# Edits to a nanobody against a bacterial endonuclease

Target, a bacterial endonuclease: MFTVYAIKSIKNNYVYVGLTKNLENRLARHNSGREKTTKPHRPFRLIRTENFKTWQEARNREKQLKSGYGKEFLKTLI

Starting nanobody, numbered sequentially like the target: EVQLVESGGGLVQPGGSLRLSCAASGFTISSYGTSWVRQAPGKGLEWIGRISSSGSTKYNPSLESLVTISRDNSKNTLYLQMNSLRAEDTATYYCARDFNKNTGGNIFNMAYWGQGTTVTVSS

Co-folded model of the target and the binder:
């Protein structure tokens, strides 16, 4: 099971999209400051999860959500 | 999936009282520590207090006389009772769940956060 997720900073407008096989652990790493890219924007709330059976499907969706179209879609969830 | 949903916010007069609710789904509320945190407009996040999995509470010393955290395990719901409200208590109030059972008072050890409920204290 591969999870594509989006997290939104509580304190500012930053949104991050990621792909993981262990969402709970990855979210804890984001919020505890163990993910260098997202650390300045902590803490985060989860705004989207999508599960896939294959890595390729998840990877394609991750790319889509990181695109301009995907960013506009994610803004509607905030 | 784990979700936390706050409710009960709104407009309240100075000196009034308000009880906020945080409905949990996707986990059992008594299995983790949970906290209330608030953010006043233009300010940073302020930790209010925490209730542990065993039911023990701990509060921000500056707020301890004004707030009470409780939970109802049969409804899987966390509560924040606030009394003697002042304009400076105007904020968005969040509930959050710890990642593990040994954290407390540290907003950076909270893995899941709700969307928040807004309290406005104004005459």
């Amino acid at each position: 099971m591969f999870t594509v997720y989006a997290i939104k900073s509580i304190k500012n407008n930053y949104v991050y999209v990621g792909l993981t096989k262990n969402l709970e652990n990855r979210l804890a790493r984001h919020n505890s400051g163990r993910e260098k890219t997202t650390k300045p924007h902590r803490p985060f709330r989860l705004i989207r999860t999508e599960n896939f059976k294959t890595w390729q499907e998840a990877r394609n969706r991750e790319k889509q959500l990181k695109s301009g179209y995907g960013k506009e879609f994610l803004k509607t969830l905030i | 999936e784990v979700q936390l949903v706050e409710s009960g916010g709104g407009l309240v007069q100075p000196g009034g009282s308000l009880r906020l609710s945080c409905a949990a789904s996707g986990f059992t509320i008594s299995s983790y520590g949970t906290s209330w945190v608030r953010q006043a407009p233009g300010k940073g996040l302020e930790w209010i207090g925490r209730i542990s999995s065993s039911g023990s509470t701990k509060y921000n010393p500056s707020l301890e006389s004004l707030v009470t955290i409780s939970r109802d395990n049969s409804k899987n719901t966390l509560y924040l009772q606030m009394n003697s409200l002042r304009a400076e208590d105007t904020a968005t109030y969040y509930c959050a769940r710890d990642f593990n059972k040994n954290t407390g008072g540290n907003i950076f050890n909270m893995a899941y956060w709700g969307q928040g409920t807004t309290v406005t204290v104004s005459s």

All structures and outcomes here are computational predictions, not measurements, and only experiments could confirm them.

## Trial 1: Phe108→Leu

Phe108, in the binder's CDR3 loop, rested against target Arg42 and was changed to leucine. The variant ranked worse than the starting design, which remained the baseline. No reliable pose emerged, so a need for the flat ring could only be conjectured.

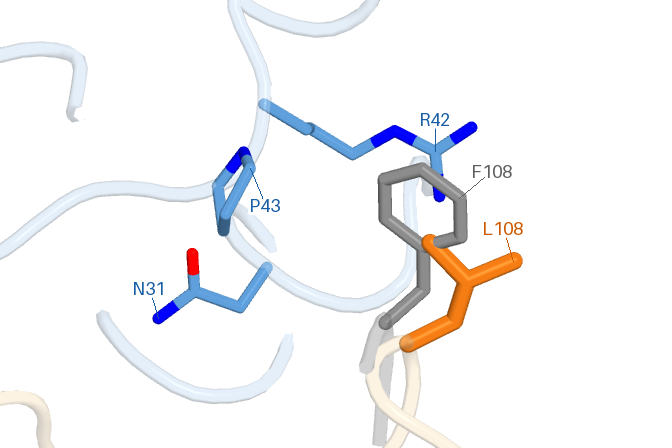
Phe108→Leu, with the old side chain gray, the new one orange, and target Asn31, Arg42 and Pro43 blue. In every panel, a dashed line is a polar contact in that particular model; the description keeps to bonds found in a majority of the models.

## Trial 2: Phe108→Val

The same ring beside target Arg42 was replaced by valine. The calculation disfavored the edit and could not place the binder with confidence. A short, branched side chain may have covered the arginine poorly.

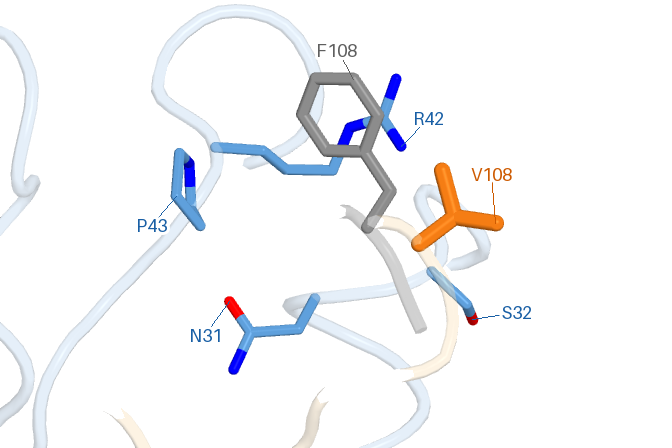
Phe108→Val with target Asn31, Ser32, Arg42 and Pro43.

## Trial 3: Tyr112→Lys

Lysine replaced CDR3 Tyr112, which lay against Glu24 and Leu27 on a target helix. This ranked far worse. The binding mode became uncertain, suggesting that a positive charge near Glu24 could not make up for lost aromatic packing.

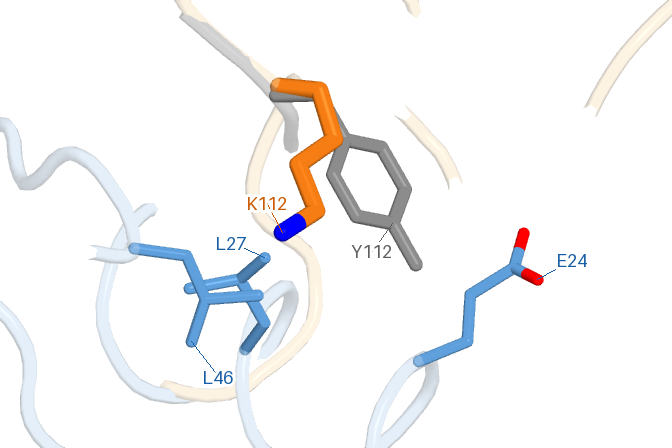
Tyr112→Lys laid onto the earlier pose, with target Glu24, Leu27 and Leu46.

## Trial 4: Met110→Gln

CDR3 Met110, whose backbone hydrogen-bonded to target Asn31, became glutamine. The edit was predicted to be deleterious, and no dependable complex was obtained. Glutamine offers the same backbone groups, so the original contact did not explain the loss.

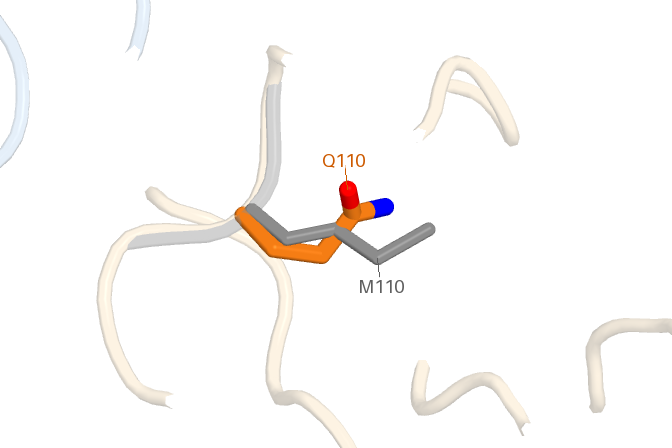
Met110→Gln, with no target residue close enough to be drawn.

## Trial 5: Phe108→Tyr

Tyrosine added a hydroxyl to the binder ring that leaned on target Arg42. The variant ranked better and became the baseline. Tyr108 kept the Arg42 packing and gained a backbone-to-backbone hydrogen bond with target Ser32. That bond did not involve the hydroxyl, which may instead have helped by shifting how the loop sat.

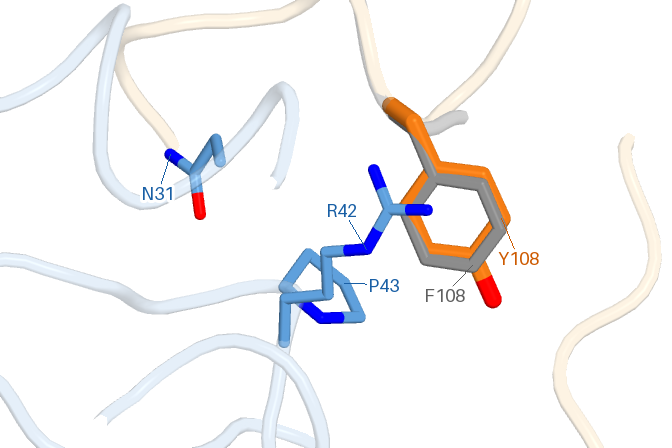
Phe108→Tyr with target Asn31, Arg42 and Pro43.

## Trial 6: Lys58→Asn and Tyr108→Phe

CDR2 Lys58, which had no steady target contact, became asparagine, while Tyr108, which met target Ser32 and Arg42, reverted to phenylalanine. The pair was disfavored. Asn58 formed no lasting contact, and Phe108 retained the Arg42 packing but lost the Ser32 bond. Trial 5 pointed to the reversion as the likely cause, although Asn58 was not tested alone.

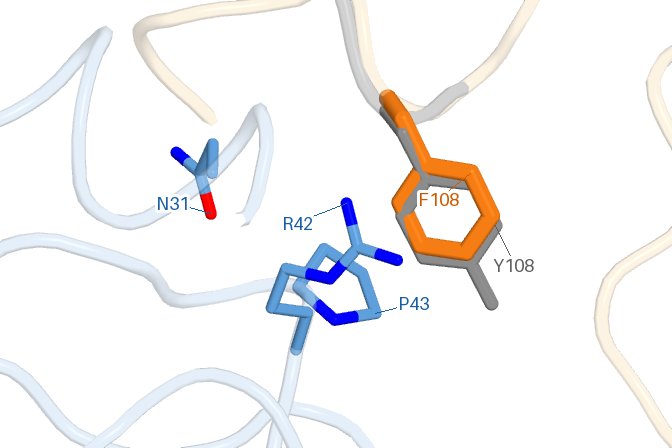
Tyr108→Phe with target Asn31, Arg42 and Pro43.

## Trial 7: Ala111→Val

CDR3 Ala111, linked to target Asn31 by a backbone hydrogen bond, was enlarged to valine. The calculation favored this edit, and it was carried forward. Val111 preserved the bond and reached target Leu27 and Ala28, probably filling a little space against a nonpolar stretch of the helix.

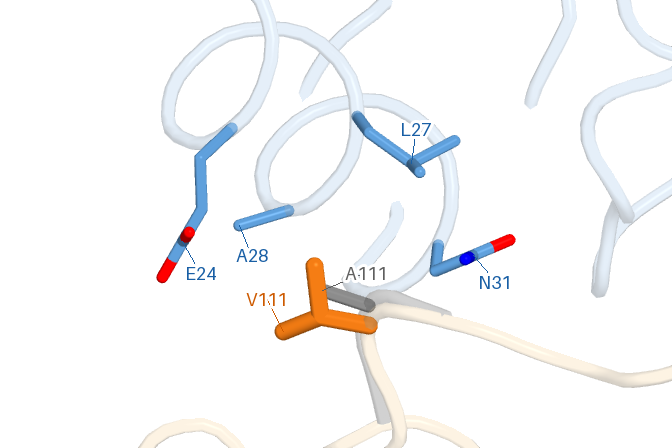
Ala111→Val with target Glu24, Leu27, Ala28 and Asn31.

## Trial 8: Tyr108→His

Histidine replaced Tyr108, which in this baseline lay against target Arg42. The result ranked worse. His108 both packed against Arg42 and hydrogen-bonded to it, but binder Tyr112 lost a hydrogen bond to target Glu24. The added polar contact apparently did not offset the smaller ring or the change elsewhere in the loop.

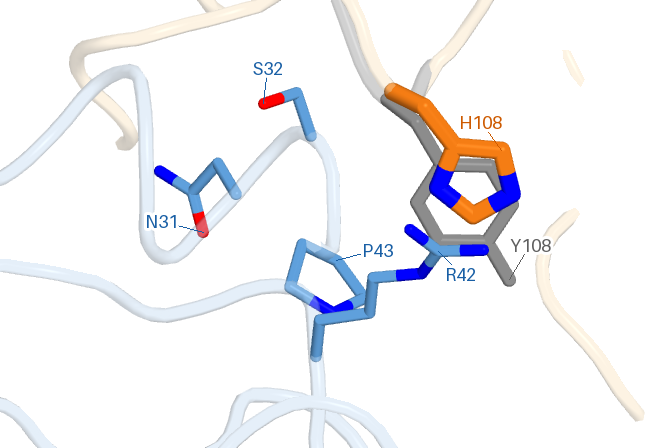
Tyr108→His with target Asn31, Ser32, Arg42 and Pro43.

## Trial 9: Tyr108→Ile

The tyrosine against target Arg42 was exchanged for isoleucine, an edit predicted to be strongly deleterious. Ile108 only grazed target Asn31, Ser32 and Arg42, although binder Phe99 picked up a contact with target Asn25. Together with the leucine and valine trials, this suggested that hydrophobicity alone could not substitute for an aromatic face beside the arginine.

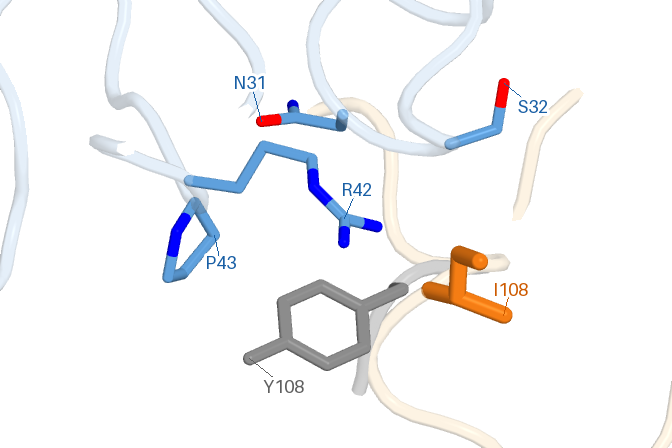
Tyr108→Ile with target Asn31, Ser32, Arg42 and Pro43.

## Trial 10: Asn106→Ser

CDR3 Asn106 made no persistent contact with the target and was shortened to serine. The calculation disfavored the change. Ser106 did not engage the target either, leaving the result unexplained by contacts.

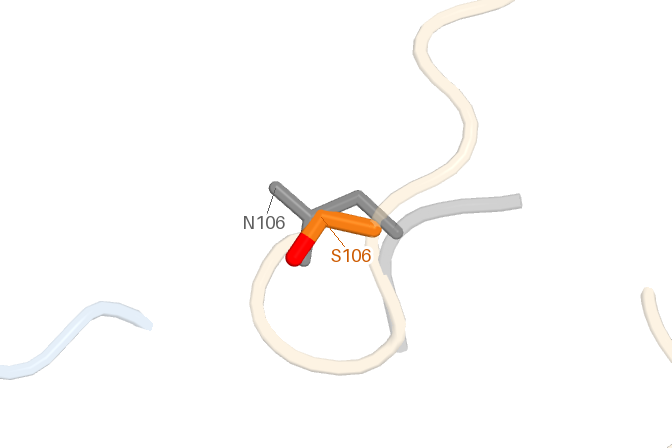
Asn106→Ser, with no target residue near enough to be shown.

## Trial 11: Asn109→Gly

Glycine replaced Asn109, another CDR3 residue without a steady partner on the target. The edit was predicted to be roughly neutral and was not kept. Gly109 gained no contact, consistent with this position contributing little to the interface.

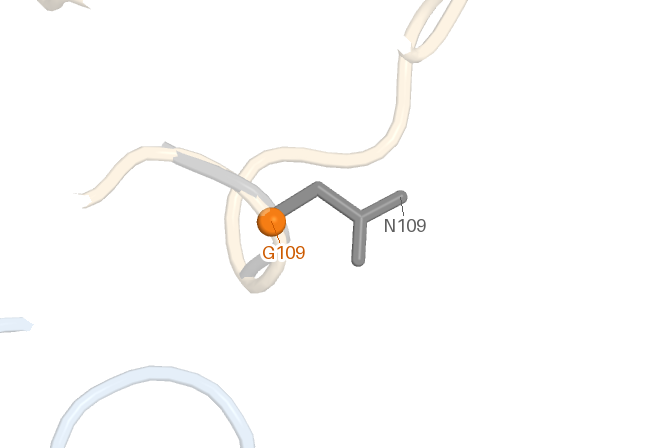
Asn109→Gly, with no target residue within drawing range.

## Trial 12: Met110→Leu and Val111→Thr

Binder Met110 and Val111 became leucine and threonine. Both had made backbone hydrogen bonds to target Asn31, and Val111 had also touched target Leu27 and Ala28. The double edit ranked better and became the baseline. All those contacts persisted, while binder Tyr112 lost its hydrogen bond to target Glu24. Threonine's similarity in shape to valine probably preserved the fit, but the contacts did not explain the gain, and neither edit could be credited alone.

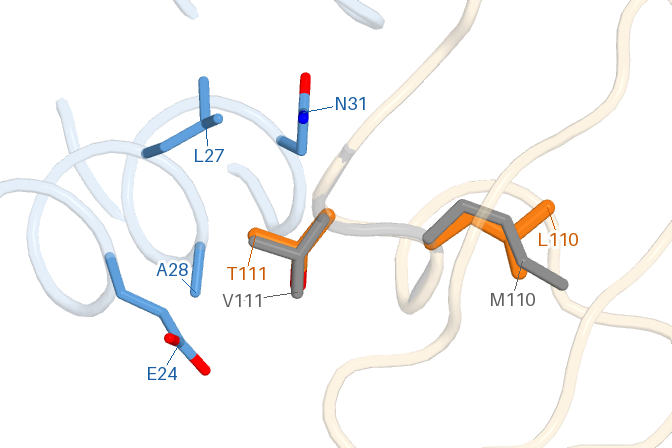
Met110→Leu and Val111→Thr with target Glu24, Leu27, Ala28 and Asn31.

## Trial 13: Arg97→Leu and Phe99→Trp

In CDR3, leucine replaced Arg97, which formed a salt bridge with target Glu24, and tryptophan replaced Phe99, which touched target Ala28. The combination was strongly disfavored. Leu97 had no stable contact, and Trp99 lay against Glu24 instead of Ala28. Losing the charge pair was a plausible cause, though the bulkier ring may have contributed.

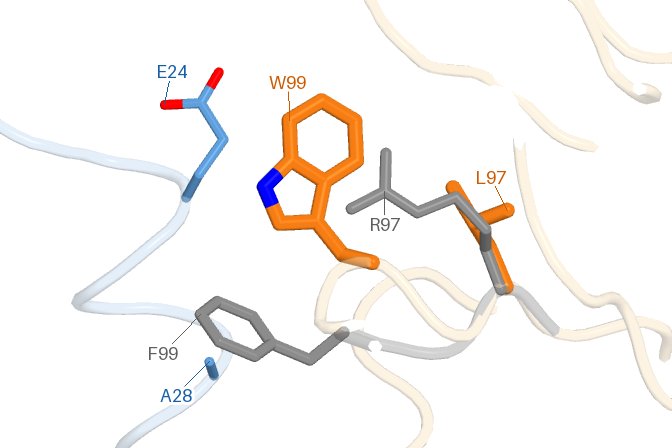
Arg97→Leu and Phe99→Trp with target Glu24 and Ala28.

## Trial 14: Tyr112→Met

Binder Tyr112, still resting on target Glu24 and Leu27, was changed to methionine. This variant ranked far worse than the baseline. Met112 touched target Leu27 and Leu46 but not Glu24, and binder Thr111 lost its contact with Leu27. The rigid ring may have both covered the helix and positioned its neighbor.

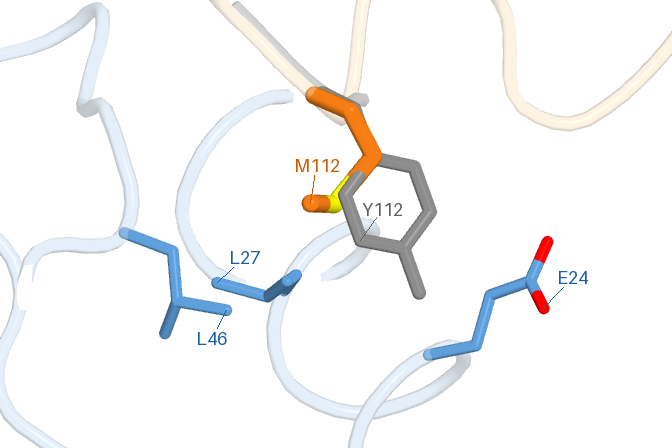
Tyr112→Met with target Glu24, Leu27 and Leu46.

## Trial 15: Thr111→Tyr

Tyrosine replaced Thr111, which sat against target Leu27 and Ala28 and bonded through its backbone to Asn31. The edit was predicted to be strongly deleterious. Tyr111 touched Ala28 and Asn31 but lost the hydrogen bond and the Leu27 contact. Binder Tyr108 gained contact with target Pro43, while Tyr112 came away from target Glu24. The large ring probably did not fit and displaced the loop.

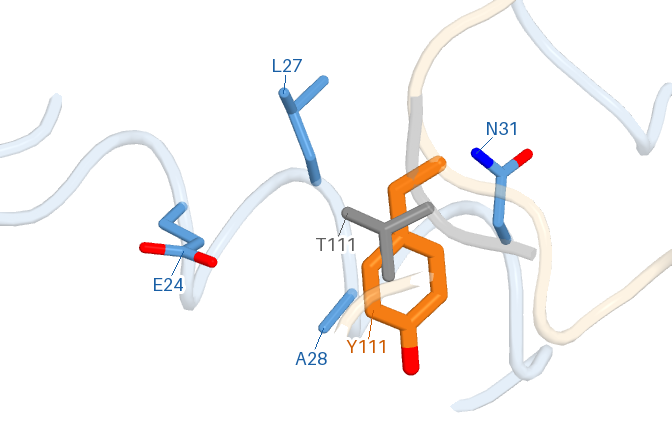
Thr111→Tyr with target Glu24, Leu27, Ala28 and Asn31.

## Trial 16: Tyr112→Arg

Arginine took the place of Tyr112, the ring over target Glu24 and Leu27. The calculation strongly disfavored it and gave no trustworthy pose. As with lysine and methionine, a long, flexible side chain seemed a poor substitute for the ring.

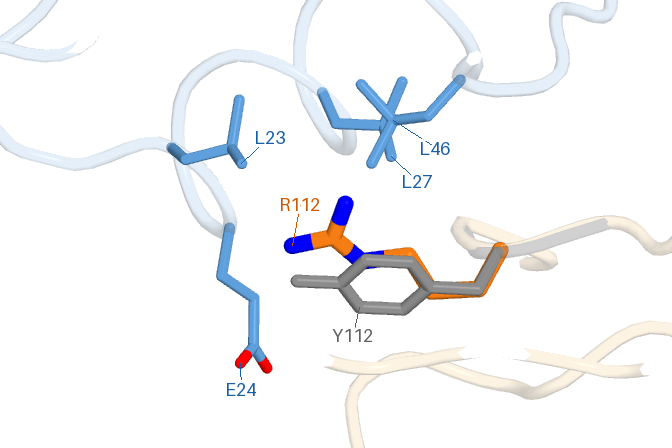
Tyr112→Arg laid onto the earlier pose, with target Leu23, Glu24, Leu27 and Leu46.

## Trial 17: Arg97→Ser and Tyr108→Arg

Binder Arg97, paired with target Glu24, became serine, and Tyr108, which contacted target Ser32 and Arg42, became arginine. Together they ranked far worse, and the binder could not be reliably positioned. Removing the salt bridge and placing a positive charge beside Arg42 could each have hurt, but their effects were not separated.

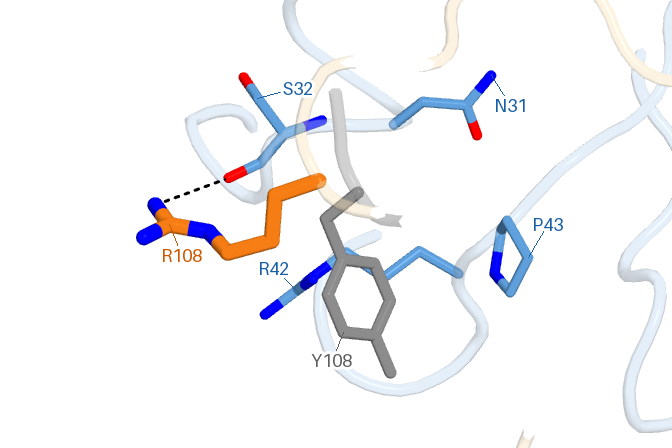
Tyr108→Arg with target Asn31, Ser32, Arg42 and Pro43.

## Final design: Phe108→Tyr, Met110→Leu and Ala111→Thr

The baseline from trial 12 was the best design overall. It ranked far better than the start, and its interface was predicted with confidence.

Final sequence: EVQLVESGGGLVQPGGSLRLSCAASGFTISSYGTSWVRQAPGKGLEWIGRISSSGSTKYNPSLESLVTISRDNSKNTLYLQMNSLRAEDTATYYCARDFNKNTGGNIYNLTYWGQGTTVTVSS

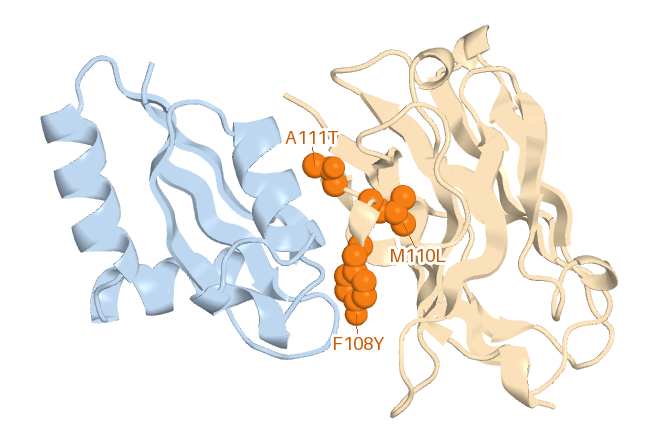
The final complex, with the target pale blue, the binder pale orange and side chains that differ from the start as orange spheres.

## What the predictions favored

CDR3 carried much of the modelled interface. Along the target helix, binder Arg97 paired with Glu24, Phe99 covered Ala28, Tyr112 lay over Glu24 and Leu27, and the backbone at 110 and 111 bonded to Asn31. The unedited framework residues Leu45, Tyr94, Trp113 and Gln115 met a patch formed by target Ile10, Pro43 and Arg45.

The predictions favored a broad aromatic ring at binder position 108 against target Arg42, with tyrosine the best tried, and retention of tyrosine at 112. Position 111 suited a small, branched side chain, either valine or, alongside Leu110, threonine. Keeping Arg97 and Phe99 was also favored, although neither was edited alone.

The calculations argued against aliphatic residues or histidine at 108, flexible or positively charged residues at 112, and a bulky ring at 111. Glutamine at 110 and serine at 106 were also disfavored, for reasons the contacts did not reveal.